Tuning a nanobody against a DUF5348 domain

The target is a DUF5348 domain-containing protein from Bacillota: MHHVHQLVYCPSSKRWHAYEGENYCCPILAGDVICIRVQDRYFPARVERDTRWYLLIGDDKFVLHPKQKYDTILLF

The starting binder is a nanobody (VHH): QVQLQESGGGLVQAGGSLRLSCAASGSLDGLLAMGWYRQAPGKEREQVAGIFSDGSTFYADSVKGRFTISRDNDTVYLQMNSLKPEDTAVYYCAAILLTGDTLYKVYRYWGQGTQVTVSS

In silico complex, binder last:
């Protein structure tokens, strides 16, 4: 049994890392599909990177802010 | 407890086709998604294709138009057409289940993998 993950930006690797509590799980790769929490619901999102990291949720683009932490459900 | 068994891998010439199957045993109550990832030696894993419980699908850009994921009850299929040598990898089936109203408990299951080798 696992809890949901939290995405935290890692400045040294310039990648988002997933944590379960204090435990490091894995980096997030561009092209990955995850479920991201927005308020009290989880939505499928594709992780993308060009000049900045962002999520595609349907047709909408949401920039990931490096000082924010995001709740997520990792798929596979 | 869920167990996943992959089948359908093998050796095929470039341009050929394979169909992978993933049979789940045990309860899939709370299923969020099932799908496939792959890993070749010395490379990071790549999410290949997935299907959510509502039937919506997603694909890696590298396989769009060539691979099709589908689900029939407790079995997920990956139809792989126009295979290329770069598709060579171990393919793993995965299932993600959620329990509770708030989605606080996540269960991840995966199989042992099936080798796909595409020769030139």

Residues are numbered sequentially along each chain, without an antibody numbering scheme. All structures and binding effects here are computed rather than measured, and may be mistaken.

The site combines the target's N-terminus, strand residues including V33, C35 and P44, and a hydrophobic tail, I73 through F76. The nanobody's CDR3 meets both termini, CDR2 covers the strands, and framework residues E44 and R45 form salt bridges with target R15 and D32. Each step mutates the parent, meaning the best design so far, and is compared with it.

1. What does V106L do in CDR3? It is predicted to impair binding. Valine touches target V4 and I73 while its backbone hydrogen-bonds to that of H2. Leucine keeps I73 and reaches H3, but loses V4 and the bond. A compact, beta-branched residue may suit this strand-like pairing better.

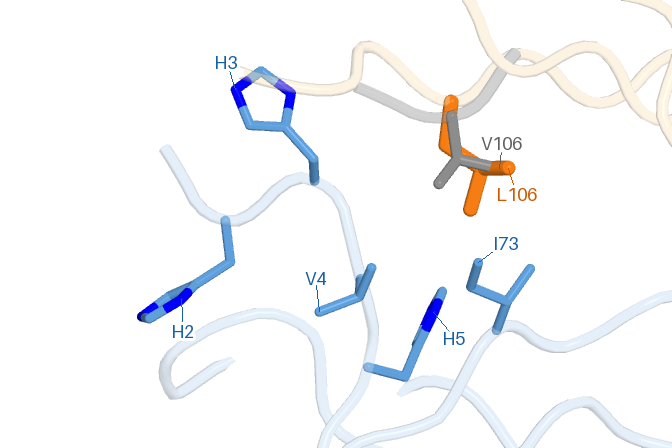
V106L near target H2, H3, V4 and I73, with the old side chain gray, the new one orange and target residues blue. Dashes in these pictures mark polar contacts in a single prediction; the discussion ignores those that don't recur across predictions.

2. How does I96W, also in CDR3, fare? Predicted binding is reduced. Tryptophan retains isoleucine's contact with target L75 and adds a hydrogen bond to the L74 backbone, but both framework salt bridges disappear. The large ring may shift the whole nanobody, costing more than it gains locally.

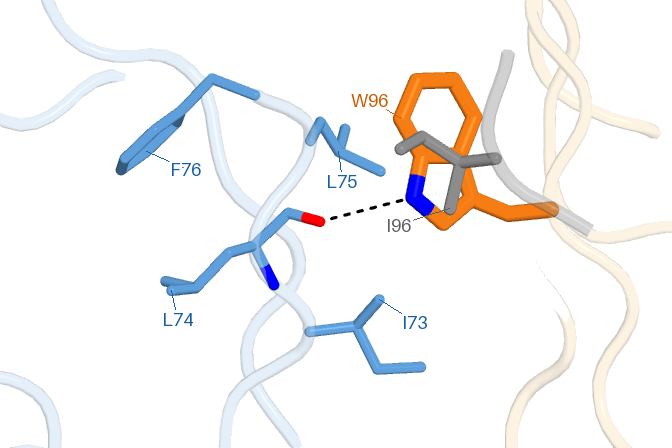
I96W beside target I73 through F76.

3. What about L103Y, further along the loop? Predicted binding is essentially unchanged. Neither leucine nor tyrosine makes a lasting contact with the target in this pose, which may explain the indifference. The starting design remains the parent.

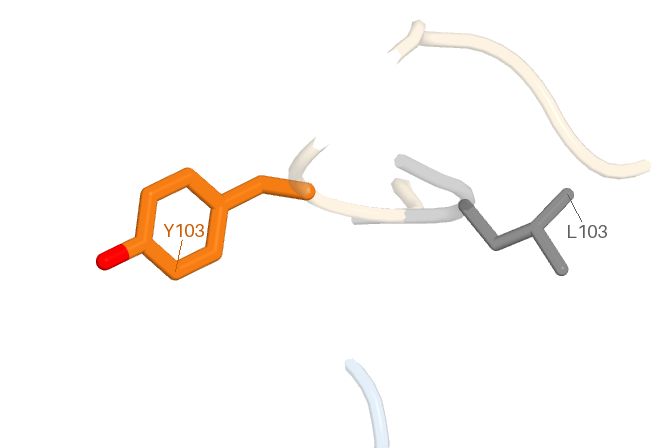
L103Y, with the old binder overlaid on the new pose and no target residue close enough to draw.

4. What happens with R108Q, near the end of CDR3? Predicted binding holds about level, and the mutation is not kept. Arginine rests against target L74 and hydrogen-bonds to its backbone. Glutamine instead bonds to H2 and the L75 backbone, so the positive charge looks dispensable.

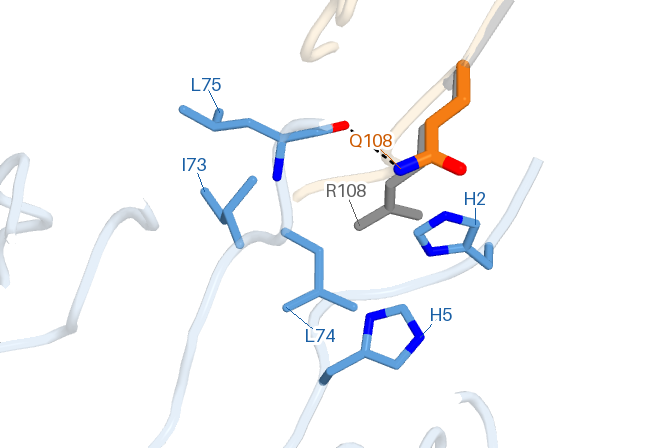
R108Q with target H2, L74 and L75.

5. How does the interface respond to G35L, at the end of CDR1? The mutation is predicted to diminish binding. Glycine only grazes target F76. Leucine reaches L75, but binder F58 loses both L75 and F76, and binder A94 loses F76. The added side chain probably takes space the target's tail needs.

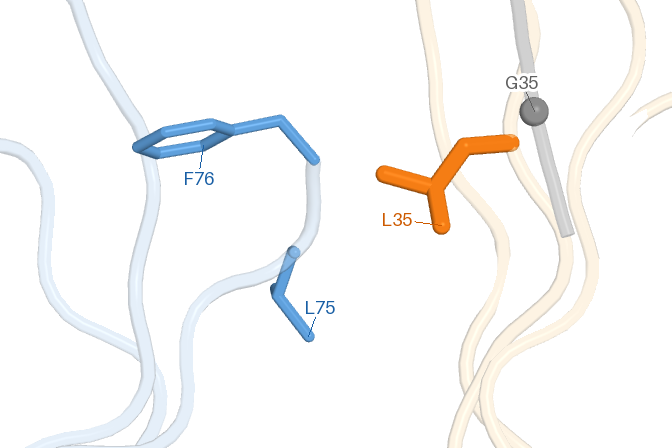
G35L next to target L75 and F76.

6. And R108L? Predicted binding falls sharply, and the complex cannot be modelled reliably. Leucine cannot replace arginine's side-chain hydrogen bond to the target L74 backbone. Since glutamine is tolerated, the likely requirement is a polar group that can bond to the target.

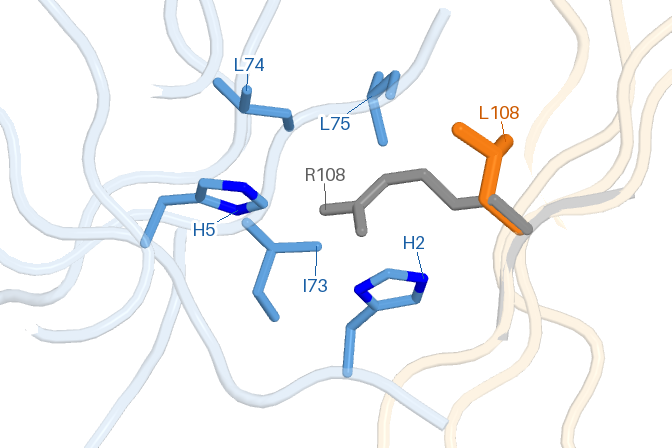
R108L overlaid on the parent's pose, near target H2, L74 and L75.

7. What comes of I96Y? It is predicted to impair binding severely. With no trustworthy pose, there are no new contacts to set against isoleucine's contact with target L75. Both aromatics tried here do worse, suggesting that this spot suits a smaller, aliphatic side chain.

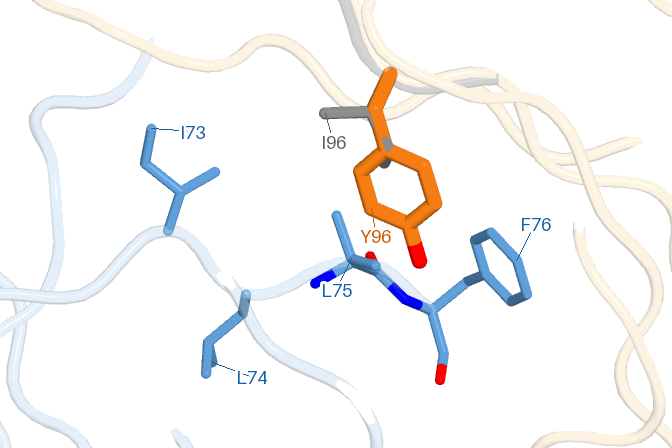
I96Y superimposed on the parent's pose, beside target I73 through F76.

8. Does Y107P in CDR3 make a difference? Predicted binding stays much the same. Tyrosine's contact with target M1 gives way to a faint touch on H2, while binder L32 picks up I73. The aromatic ring appears expendable, but the parent stays.

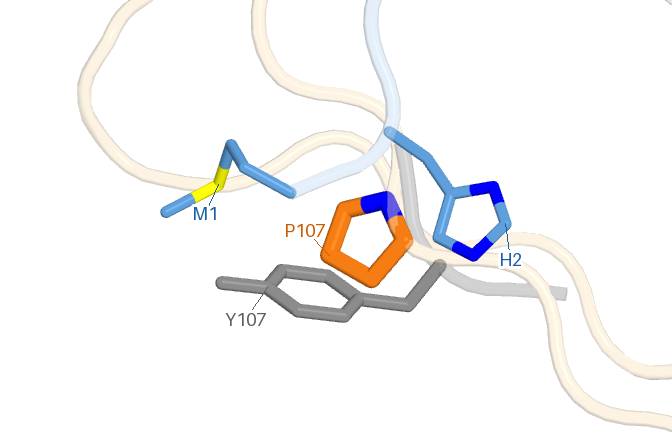
Y107P at target M1 and H2.

9. What is the effect of G50M in CDR2? Predicted binding is greatly reduced, and no dependable pose emerges. Like binder G35, this glycine sits at the edge of target F76. Having no side chain may be its contribution, leaving room that methionine would fill.

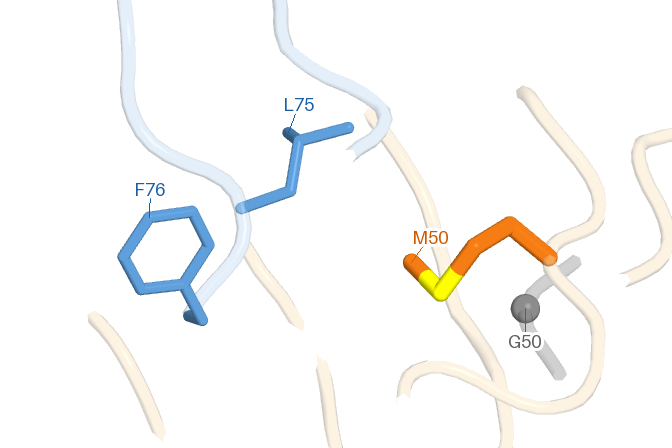
G50M near target L75 and F76.

10. How does Y107D compare? It is predicted to improve binding, and becomes the new parent. Aspartate gives up target M1 and only brushes H2, but binder L32 gains I73, I96 gains F76, and L103 gains target D40. Proline also sheds the ring without a benefit, so aspartate's polarity may help CDR3 settle against the target's N-terminus.

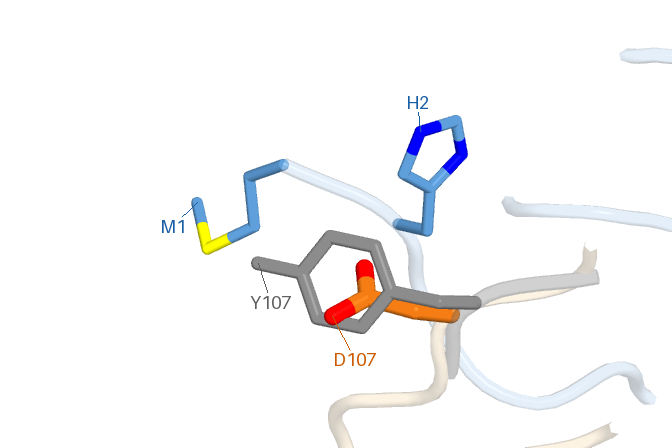
Y107D at target M1 and H2.

11. What does L103Y do in this background? This time predicted binding is reduced. In the new parent, leucine lies against target R37, D40 and Y42, with a backbone hydrogen bond to Y42. Tyrosine loses these and merely skims V4, while binder Y104 loses its backbone bond to V4. A mutation that is neutral in one parent can be costly in another, apparently because the position now has contacts to lose.

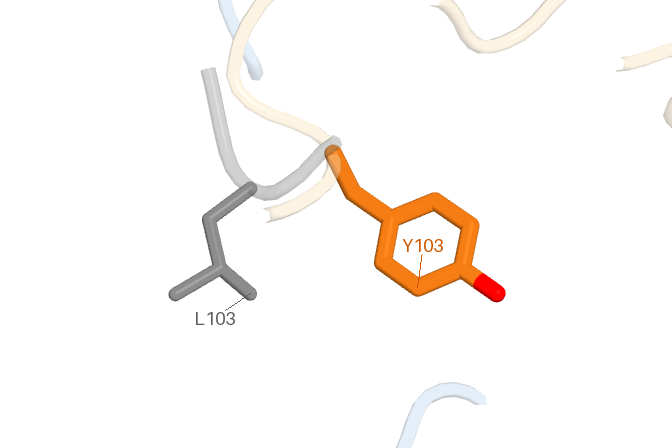
L103Y in the Y107D background, with the old binder overlaid on the new pose and no target residue within drawing range.

12. How about V106P? It is predicted to diminish binding. Proline contacts target H3 and I73 but loses valine's V4 contact and backbone bond to H2, just as leucine does. Proline has no backbone NH to donate, though the shared pattern suggests that valine's shape matters too.

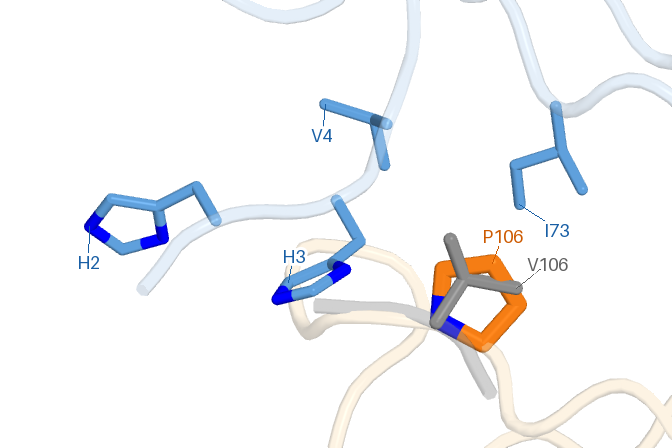
V106P among target H2, H3, V4 and I73.

13. What follows from L32M in CDR1? Predicted binding is improved, and the mutation joins Y107D in the parent. Both side chains contact target I73, so the visible differences lie elsewhere. Binder R45 gains target L29 and a hydrogen bond to the P27 backbone, and Q47 bonds to the L75 backbone, while binder F58 and I96 let go of F76. Flexible methionine may allow the framework to seat better.

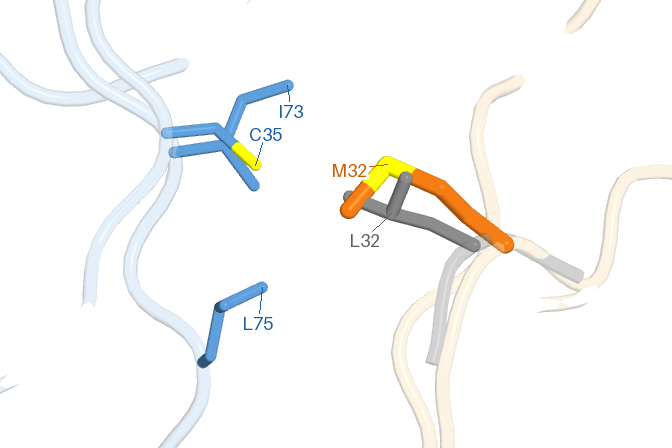
L32M with target C35, I73 and L75.

14. Does T99S in CDR3 change anything? Predicted binding is about the same, so threonine stays. Both small, polar residues are only marginally in touch with target M1, and the missing methyl group seems to matter little.

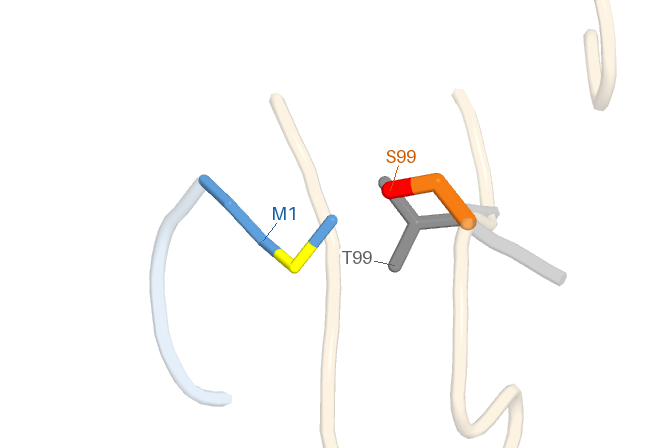
T99S near target M1.

15. What is the result of Y104L in CDR3? It is predicted to impair binding. Tyrosine leans on target V4 and pairs with it backbone to backbone. Leucine loses both interactions and just grazes H2, while neighboring binder L103 comes away from target D40 and Y42. The tyrosine seems to position this whole stretch of loop.

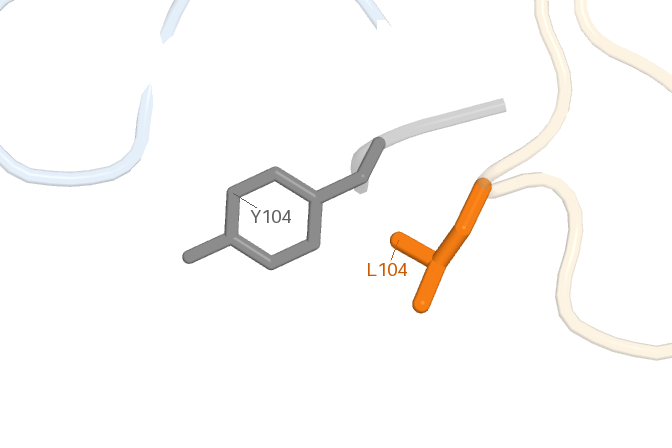
Y104L, with the old binder overlaid on the new pose and no target residue near enough to show.

16. And the larger Y104W? Predicted binding drops steeply. Tryptophan makes only glancing contact with target H2, H3 and V4, and the backbone pairing is gone. Binder D107 and W110 also lose hydrogen bonds to the target backbone at H2 and F76, so an aromatic ring alone appears insufficient.

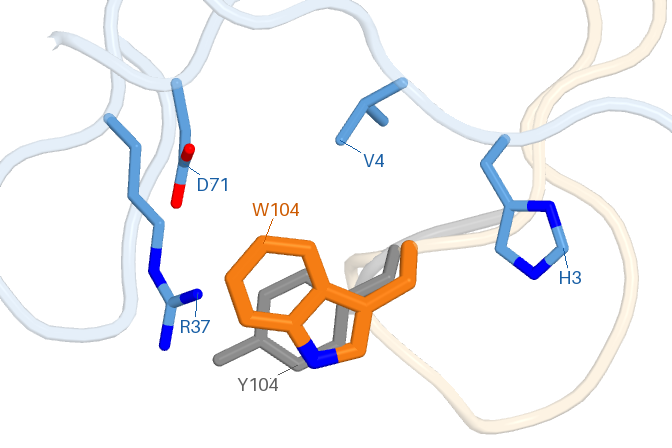
Y104W with target H3, V4, R37 and D71.

17. What about Y104F, which removes only the hydroxyl? It is predicted to diminish binding greatly. The ring trades target V4 for Y42, and hydrogen bonds from binder residues 103, 104 and 107 are lost. The hydroxyl may help orient the ring, although the contacts show no bond from it to the target and do not explain why leucine costs less.

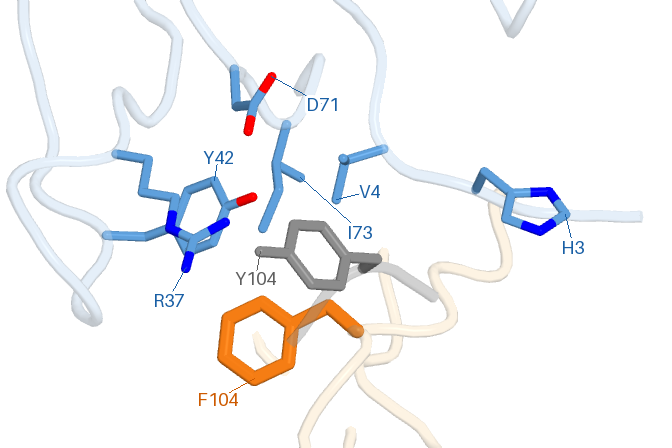
Y104F with target V4, R37, Y42 and D71.

18. How does L98M in CDR3 turn out? Predicted binding is reduced. Either side chain only just reaches target I73, so the local contact explains little. Further along, binder L103 and Y104 lose their backbone bonds to target Y42 and V4, hinting that L98 supports the loop's shape.

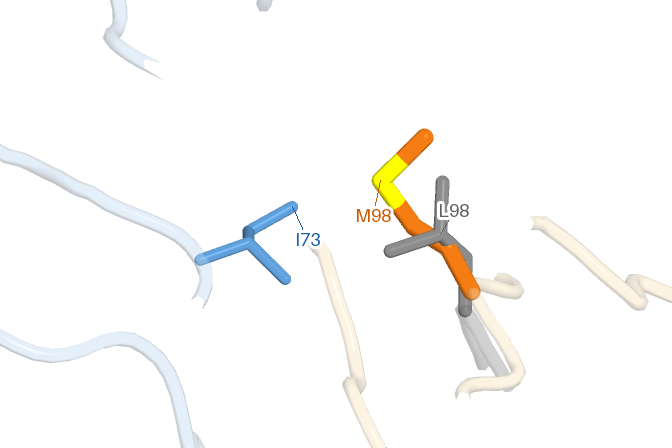
L98M beside target I73.

The best design is L32M+Y107D, with a confidently modelled interface and predicted binding much improved over the start: QVQLQESGGGLVQAGGSLRLSCAASGSLDGLMAMGWYRQAPGKEREQVAGIFSDGSTFYADSVKGRFTISRDNDTVYLQMNSLKPEDTAVYYCAAILLTGDTLYKVDRYWGQGTQVTVSS

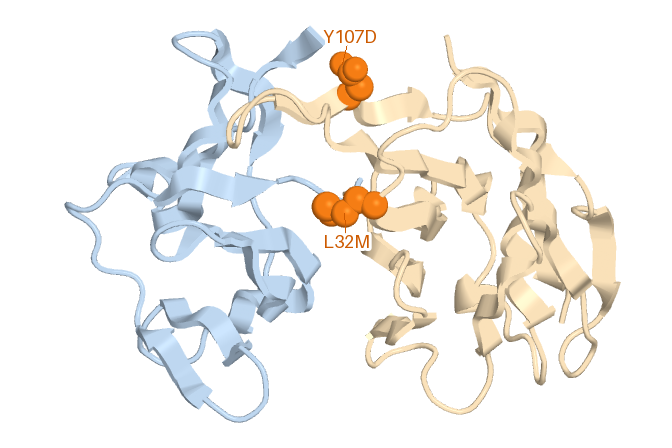
The final complex, with the target pale blue, the binder pale orange and the side chains of L32M+Y107D as orange spheres.

So what does this target want? The predictions favor a hydrophobic cradle for its tail: binder M32 against I73, F52, F58 and I96 against L75, and Y37, A94 and W110 around F76. They favor keeping the binder's glycines at 35 and 50 and avoiding aromatics at 96. Around the cradle, binder E44 and R45 supply complementary charges and Q47 bonds to the target backbone, though these positions are not varied here.

In CDR3, the predictions favor backbone hydrogen bonds from L103, Y104 and V106 to target Y42, V4 and H2. Aspartate is preferred at 107, where it bonds to the H2 backbone in the final model, and position 108 suits a hydrogen-bonding side chain such as arginine or glutamine over leucine. Position 99 tolerates serine or threonine. Elsewhere, even conservative swaps like L98M, Y104F and V106L are best avoided, since each disrupts backbone bonds in the models and is predicted to impair binding.